Designing a minibinder against the GntR-family regulator YhcF

The binder covers a surface made of several helical segments, their neighbouring loops and a short stretch of strand, where nonpolar patches lie among polar and positively charged side chains. This surface belongs to YhcF, a GntR-family DNA-binding transcriptional regulator from the Terrabacteria group.

Target sequence, possibly a single domain of the protein: MLDESKPLFQAVAEQIEDGILDGTYAEDDPVPSTNQLAAFLRINPATAGKGLGLLVDAGVLVKRRGIGMFVAEGAREALRQRRRFAFEDLYIAPLLREAAQLGITPEELASMITKEPAR

Starting sequence of the 69-residue binder: ETIDEAEAVMNKYWKQYEEVEEKDDEEEDEKEMAKLEKEAKKIKKKADKAADRFEELVMEDPEAYAARQ

Backbone model:
């Protein structure tokens, strides 16, 4: 299921990335072709092609002429590091803004995140 | 420009891109392969730009897009 809050081609790229991170696609594995992905997601092939192209441009996928696209060597770790860099802006900052609006202190928020047993 | 018109432009360039890629996959001469790959990159840029425009129109008027579904 694709995230409707962003361009579909970006959501396509993220779905492939998620598969790399969770092990669905190992390094040097093929990923679905543009047409297979478009059919699976029920989207326009041009949109799927743009999404896959973003990953080729980023070095996450490597195109092998006449064969298809494959997960690049080192892609999983590179993706993990990139996602960690973006983590604060995508998740922490919105969390902190909402907490501030609700009067949740930083100490209270830290307690919520750890959800330690009551000691 | 309508959502239908933008989609048609996107589909046109994507079809052109696919045709060049098929020729490239069948080609064995390295000089011809390089020419086809360069042509494919140019068409892909046009297809990607058309896809951007299509997405802009869909996001501006989701109800018009939903009516097509």
């Amino acid at each position: 299921m694709l995230d409707e809050s962003k361009p579909l081609f970006q959501a396509v790229a993220e779905q492939i990335e998620d598969g790399i991170l969770d092990g669905t696609y190992a390094e040097d594995d093929p990923v679905p072709s543009t047409n297979q992905l478009a059919a699976f997601l029920r989207i326009n092939p041009a949109t799927a092609g743009k999404g896959l192209g973003l990953l080729v441009d980023a070095g996450v996928l490597v195109k092998r002429r006449g064969i298809g696209m494959f997960v690049a060597e080192g892609a999983r770790e590179a993706l993990r590091q990139r996602r960690r860099f973006a983590f604060e802006d995508l998740y922490i900052a919105p969390l902190l803004r909402e907490a501030a609006q609700l009067g949740i202190t930083p100490e209270e928020l830290a307690s919520m995140i750890t959800k330690e047993p009551a000691r | 420009e309508t959502i239908d018109e933008a989609e048609a432009v996107m589909n046109k360039y994507w079809k052109q891109y696919e045709e060049v890629e098929e020729k490239d996959d069948e080609e064995e001469d390295e000089k011809e392969m390089a020419k086809l790959e360069k042509e494919a990159k140019k068409i892909k840029k046009k297809a990607d730009k058309a896809a951007d425009r299509f997405e802009e129109l869909v996001m501006e008027d989701p109800e018009a897009y939903a009516a097509r579904q």

All structures and binding outcomes here are computed predictions, not experimental measurements. Each mutant carries substitutions in the binder and is compared with the parent sequence, meaning the best design up to that point.

1. Following Glu21Arg/Glu55Asn, how does the binder compare with the parent sequence? Result: It is predicted to bind worse. In the parent, Glu21 in helix 1 forms a salt bridge with target Lys63, and Glu55 in helix 2 rests against target Pro7, Leu8 and Phe9. The mutant cannot be placed reliably on the target. Arginine may repel the lysine and the shorter asparagine may lose packing, but their effects cannot be separated.

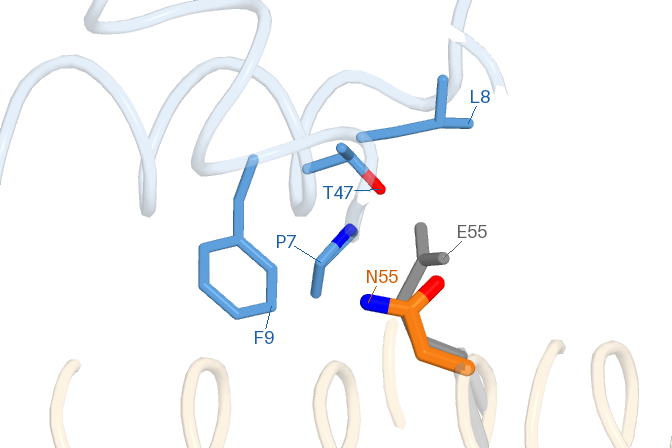
Glu55Asn, overlaid on the parent's pose near target Pro7, Leu8, Phe9 and Thr47, with the old side chain gray, the new one orange and target residues blue. The close-ups each come from a single predicted structure, whose polar contacts are dashed; only those that persist from model to model count as bonds in the text.

2. Is the Glu7Tyr/Asp48Tyr mutant going to bind the target worse? Result: Yes, far worse, by prediction. Glu7 in helix 1 originally hydrogen-bonds to target Asn44, while Asp48 in helix 2 lies against target Lys50 and hydrogen-bonds to it through its own backbone. No dependable complex emerges for the mutant. Bulky, neutral rings may fit poorly at either polar site.

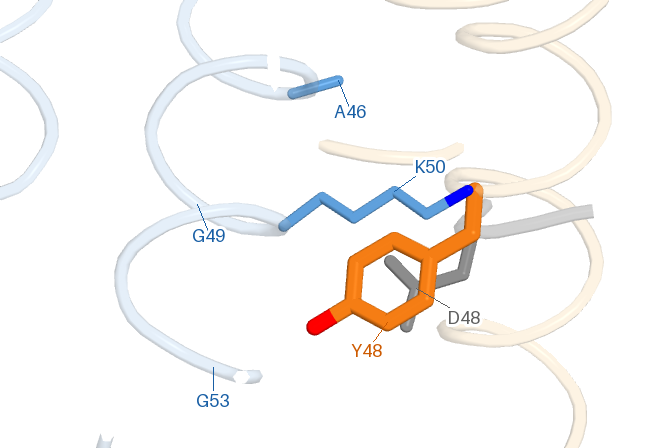
Asp48Tyr beside target Ala46, Gly49, Lys50 and Gly53.

3. Is the Lys44Met mutant a poorer binder than the parent sequence? Result: Yes, it is predicted to be much poorer. Binder Lys44 in helix 2 only grazes target Gly49, Lys50 and Gly53, yet with methionine the binding arrangement becomes uncertain. Such light contacts do not explain so large a loss. Since methionine is similarly long, the missing charged amino group may be what matters.

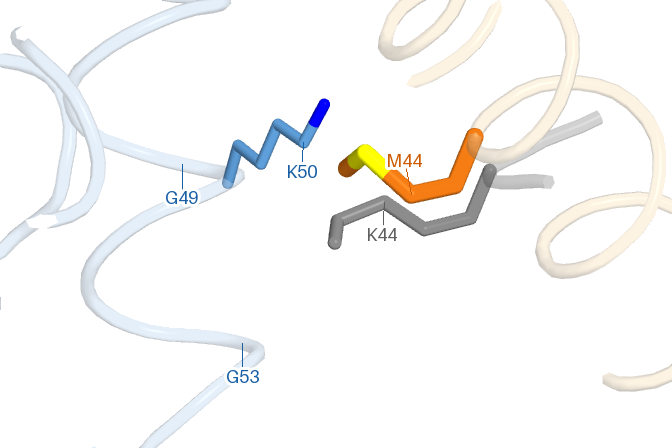
Lys44Met beside target Gly49, Lys50 and Gly53.

4. Following Glu21Phe/Glu55Asp, how does binding compare with that of the parent sequence? Result: It is computed to be far worse. The mutant has no trustworthy placement. Phenylalanine cannot reproduce the salt bridge from Glu21 to target Lys63. Aspartate keeps the charge of Glu55 but may be too short to lie against target Pro7, Leu8 and Phe9. Either substitution could be responsible.

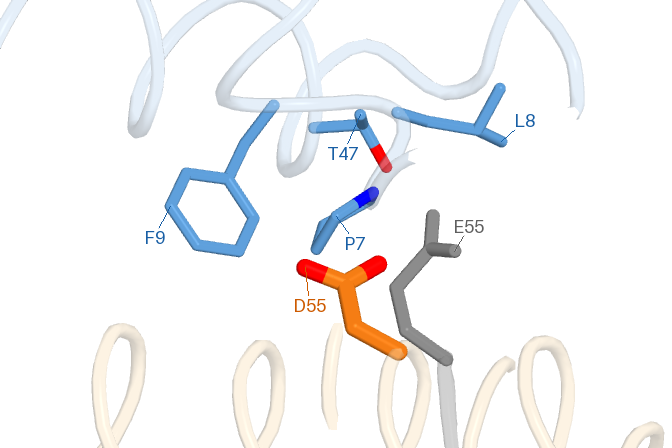
Glu55Asp near target Pro7, Leu8, Phe9 and Thr47.

5. Is the Glu27Ser/Lys44Met mutant going to bind worse? Result: Yes, predicted binding is far worse. In the parent, loop residue Glu27 uses its backbone to hydrogen-bond to target Arg65. Serine could in principle do the same, but the modelled complex is too uncertain to tell. Lys44Met is already very costly alone, so little can be inferred about serine.

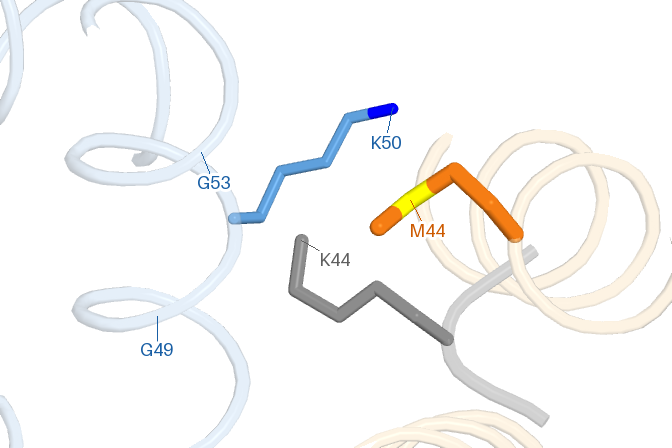
Lys44Met with target Gly49, Lys50 and Gly53.

6. Is the Glu37Asp mutant a poorer binder than the parent sequence? Result: No, it is predicted to be about equivalent. Glu37 in helix 2 just brushes target Arg65, and the shorter aspartate makes no lasting contact, which suggests that this touch contributes little. The starting design remains the parent.

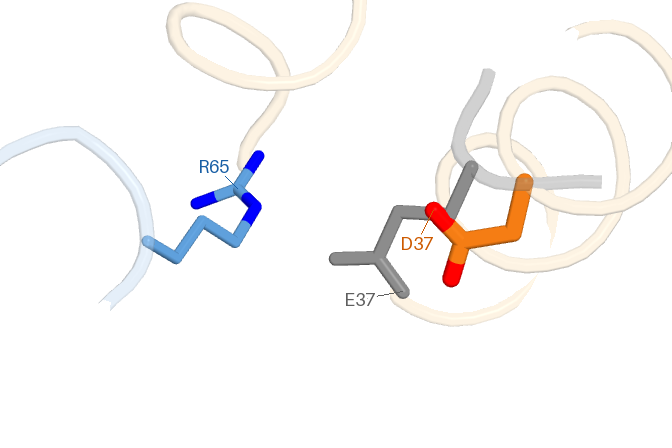
Glu37Asp near target Arg65.

7. Following Glu21Trp, how does the binder compare with the parent sequence? Result: It is expected to bind far worse. A large, neutral ring replaces the carboxylate that pairs with target Lys63, and no convincing complex is found. This substitution stands alone and agrees with the arginine and phenylalanine mutants: binder position 21 appears to favor negative charge, modest size or both.

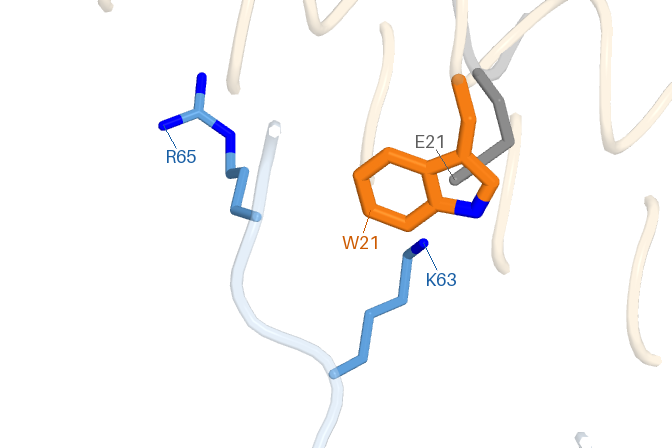
Glu21Trp near target Lys63 and Arg65.

8. Is the Asn11Leu mutant going to bind worse? Result: Yes, it is predicted to bind worse. Asn11 in helix 1 hydrogen-bonds to target Asn44, which the similarly sized but nonpolar leucine side chain cannot do. Losing that bond is a plausible cause, although the mutant's position on the target is unresolved.

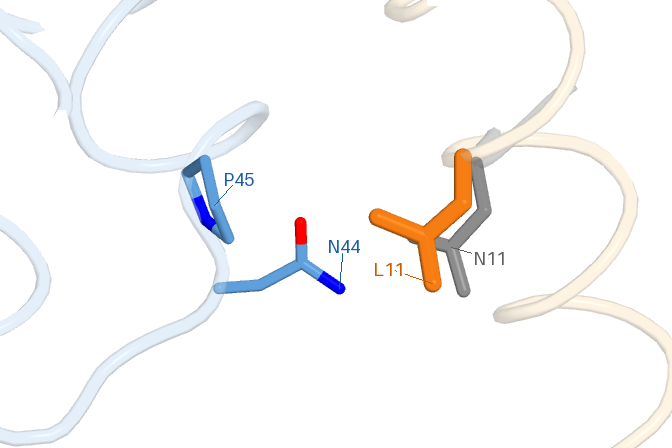
Asn11Leu beside target Asn44 and Pro45.

9. Is the Glu18Ala/Asp25Asn mutant a poorer binder than the parent sequence? Result: Yes, far poorer, as modelled. In the parent's helix 1, Glu18 lightly touches target Asn35, while Asp25 sits against target Gly66 and hydrogen-bonds to its backbone. The mutant's contacts cannot be assigned reliably. Asparagine may accept that bond less well, and both substitutions remove negative charge facing a partly basic surface, so neither can be singled out.

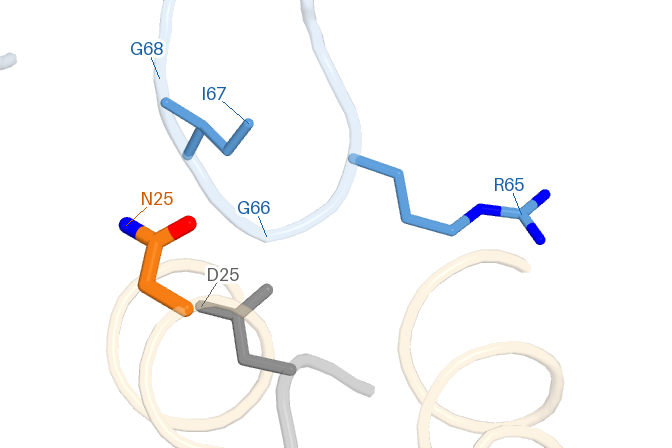
Asp25Asn near target Arg65, Gly66, Ile67 and Gly68.

10. Following Asp24Tyr/Phe54Trp, how does the binder compare with the parent sequence? Result: It is predicted to bind far better. In helix 1, Tyr24 trades aspartate's salt bridge with target Arg65 for packing against that residue, and keeps the backbone hydrogen bond. In helix 2, Trp54 reaches target Leu8, whereas phenylalanine has no persistent contact. Elsewhere, binder Tyr17 gains a hydrogen bond to target Lys63, the backbone of binder Asp25 gains one to target Arg65, and binder Glu7 loses its bond to target Asn44. The larger side chains plausibly bury more surface, though neither can take sole credit. Both are carried forward in the new parent sequence.

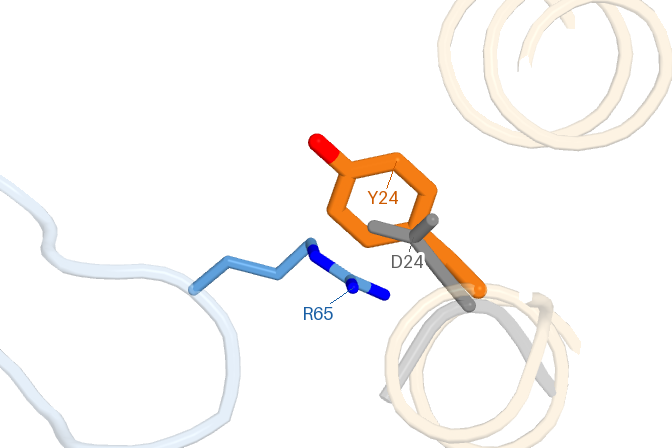
Asp24Tyr beside target Arg65.

11. Is the Glu21Asp/Tyr24Asp mutant going to bind worse? Result: Yes, computed binding is worse. Asp21 retains the salt bridge with target Lys63. Asp24 keeps the backbone bond to target Arg65 and restores a salt bridge in place of ring packing, while binder Tyr17 loses its bond to target Lys63. This suggests that tyrosine offers more than charge pairing at position 24, but shortening residue 21 may also contribute. The parent is kept.

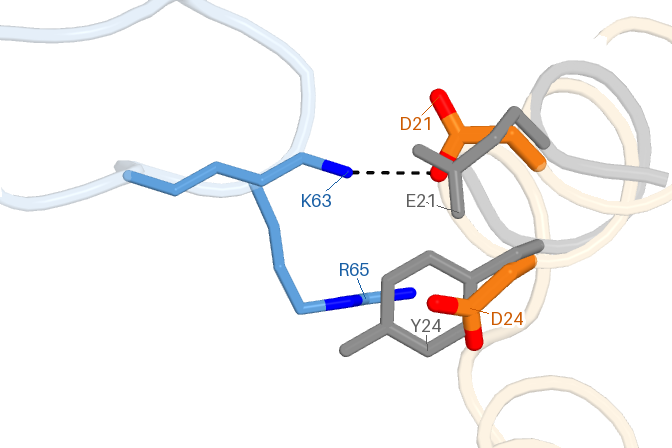
Glu21Asp/Tyr24Asp with target Lys63 and Arg65.

12. Is the Met10Tyr/Trp14Lys mutant a poorer binder than the parent sequence? Result: Yes, a far poorer one, by prediction. In helix 1, Met10 nestles against target Asn44 and Ala46, and Trp14 covers target Thr34, Pro45, Ala46 and Gly49. The mutant finds no well-defined fit. A flexible, charged lysine is probably a poor replacement for a broad ring over these small residues, and tyrosine may add crowding.

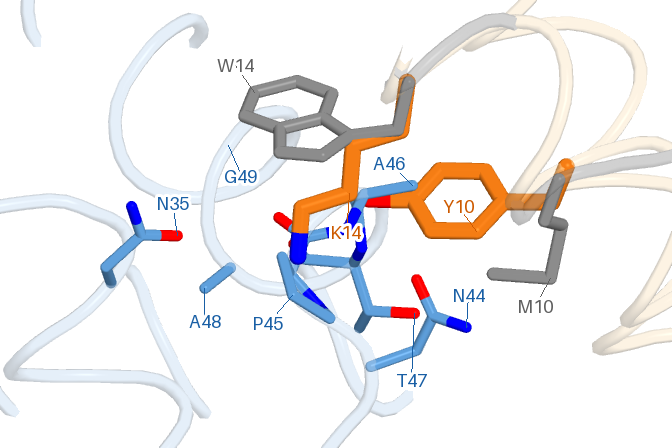
Met10Tyr/Trp14Lys, overlaid on the parent's pose near target Asn35, Asn44, Pro45, Ala46 and Gly49.

13. Following Met33Glu/Asp48Ile, how does binding compare with that of the parent sequence? Result: It is predicted to be far worse. In helix 2, Met33 leans on target Arg65 and Asp48 on target Lys50, but the mutant yields no credible arrangement. Glutamate may sacrifice nonpolar packing despite complementing arginine's charge, while isoleucine removes an acid beside a lysine. Their separate costs are unknown.

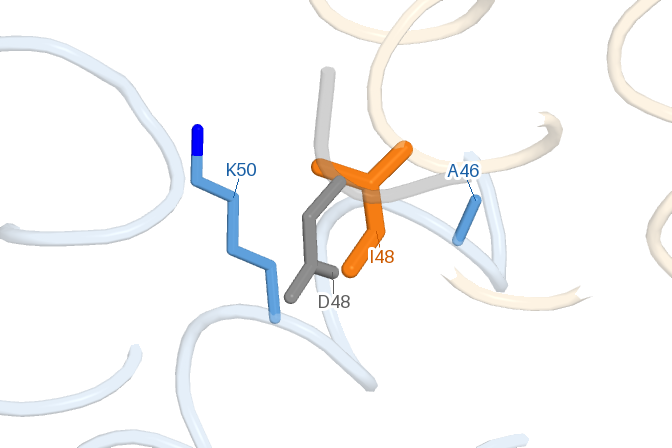
Asp48Ile beside target Ala46 and Lys50.

14. Is the Glu39Lys mutant going to bind worse? Result: No, it is expected to bind about equally well. Neither residue at this helix 2 position stays in contact with the target, which probably explains why reversing the charge is tolerated. The substitution is not carried forward.

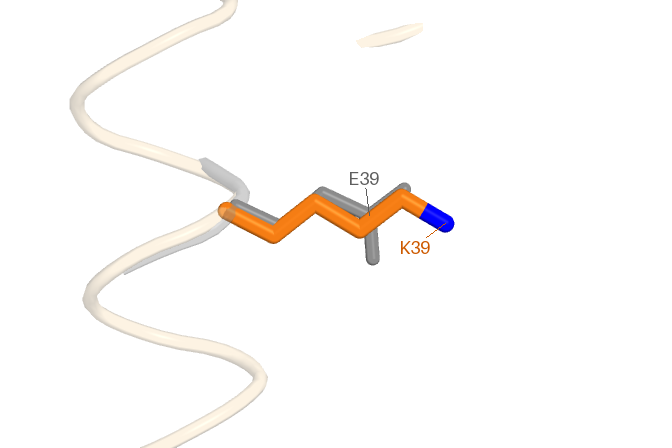
Glu39Lys, with no target residue close enough to be drawn.

15. Is the Gln16Arg/Tyr24Leu mutant a poorer binder than the parent sequence? Result: Yes, it is predicted to be poorer. Position 16 in helix 1 has no stable target contact before or after. Leu24 still lies against target Arg65, but the backbone hydrogen bonds from binder positions 24, 25 and 27 to that arginine disappear, as does the bond from binder Tyr17 to target Lys63. Binder Glu21 and Asp25 gain salt bridges with the arginine, apparently without making up the loss. Leucine may hold it differently, although an effect of Arg16 cannot be excluded.

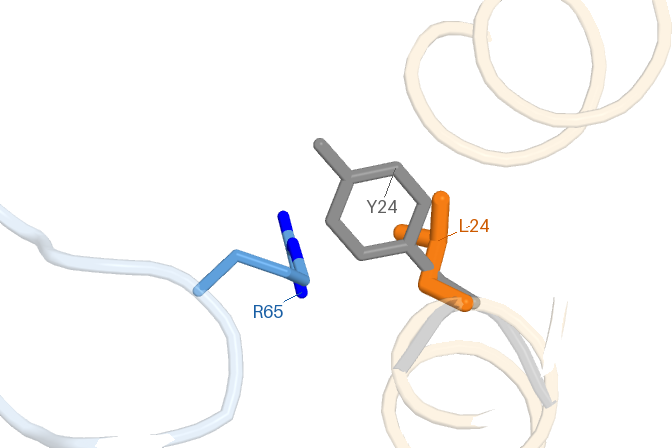
Tyr24Leu beside target Arg65.

16. Following Ala51Val, how does the binder compare with the parent sequence? Result: It is predicted to bind better. Ala51 in helix 2 scarcely reaches target Thr47 and Lys50, whereas valine fits against both and against target Ala46. Its extra methyl groups seem to fill spare room at the interface. Binder Glu7 also regains its hydrogen bond to target Asn44, and binder Lys44 gains one to the backbone of target Gly49. Valine is retained.

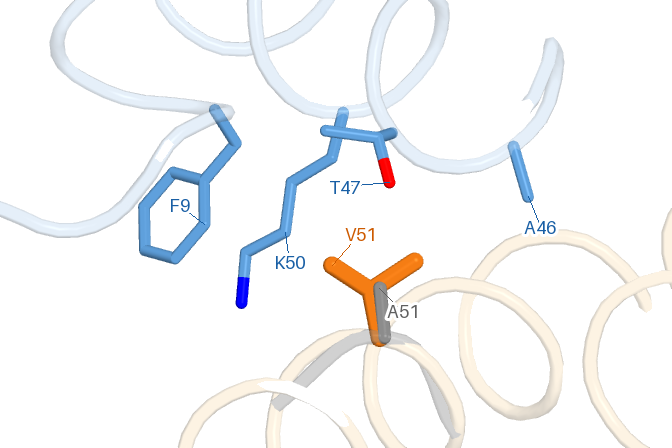
Ala51Val among target Phe9, Ala46, Thr47 and Lys50.

The best design overall carries Asp24Tyr/Ala51Val/Phe54Trp. Its interface is modelled with confidence, and it is predicted to bind far better than the starting design.

Final sequence: ETIDEAEAVMNKYWKQYEEVEEKYDEEEDEKEMAKLEKEAKKIKKKADKAVDRWEELVMEDPEAYAARQ

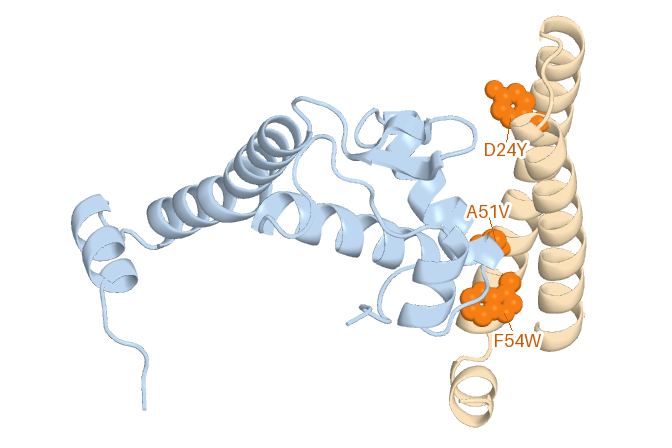
The final complex, with the target pale blue, the binder pale orange and the side chains that differ from the start shown as orange spheres.

Along binder helix 1, the predictions favor Met10 and the broad ring of Trp14 over the patch around target Ala46, with polar Glu7 and Asn11 bonding to target Asn44. Target Lys63 is met by an acid at binder position 21 and by Tyr17. Target Arg65 appears best served by packing from binder Tyr24 and Met33 together with backbone hydrogen bonds, while binder Asp25 engages target Gly66.

Along helix 2, they favor lysine at position 44, a compact nonpolar valine at 51, and the acids Asp48 and Asp52 around target Lys50. Binder Trp54 and Glu55 cover the region around target Leu8. Single substitutions support the preferences at binder positions 11, 21, 44 and 51, while the others rest on paired substitutions or modelled contacts.

The predictions argue against bulky or positive residues at binder position 21, nonpolar replacements at 11 and 44, and probably the loss of the rings at 14 and 24. On this surface, they favor keeping the existing polar contacts and adding close packing around them, rather than trading packing for more salt bridges.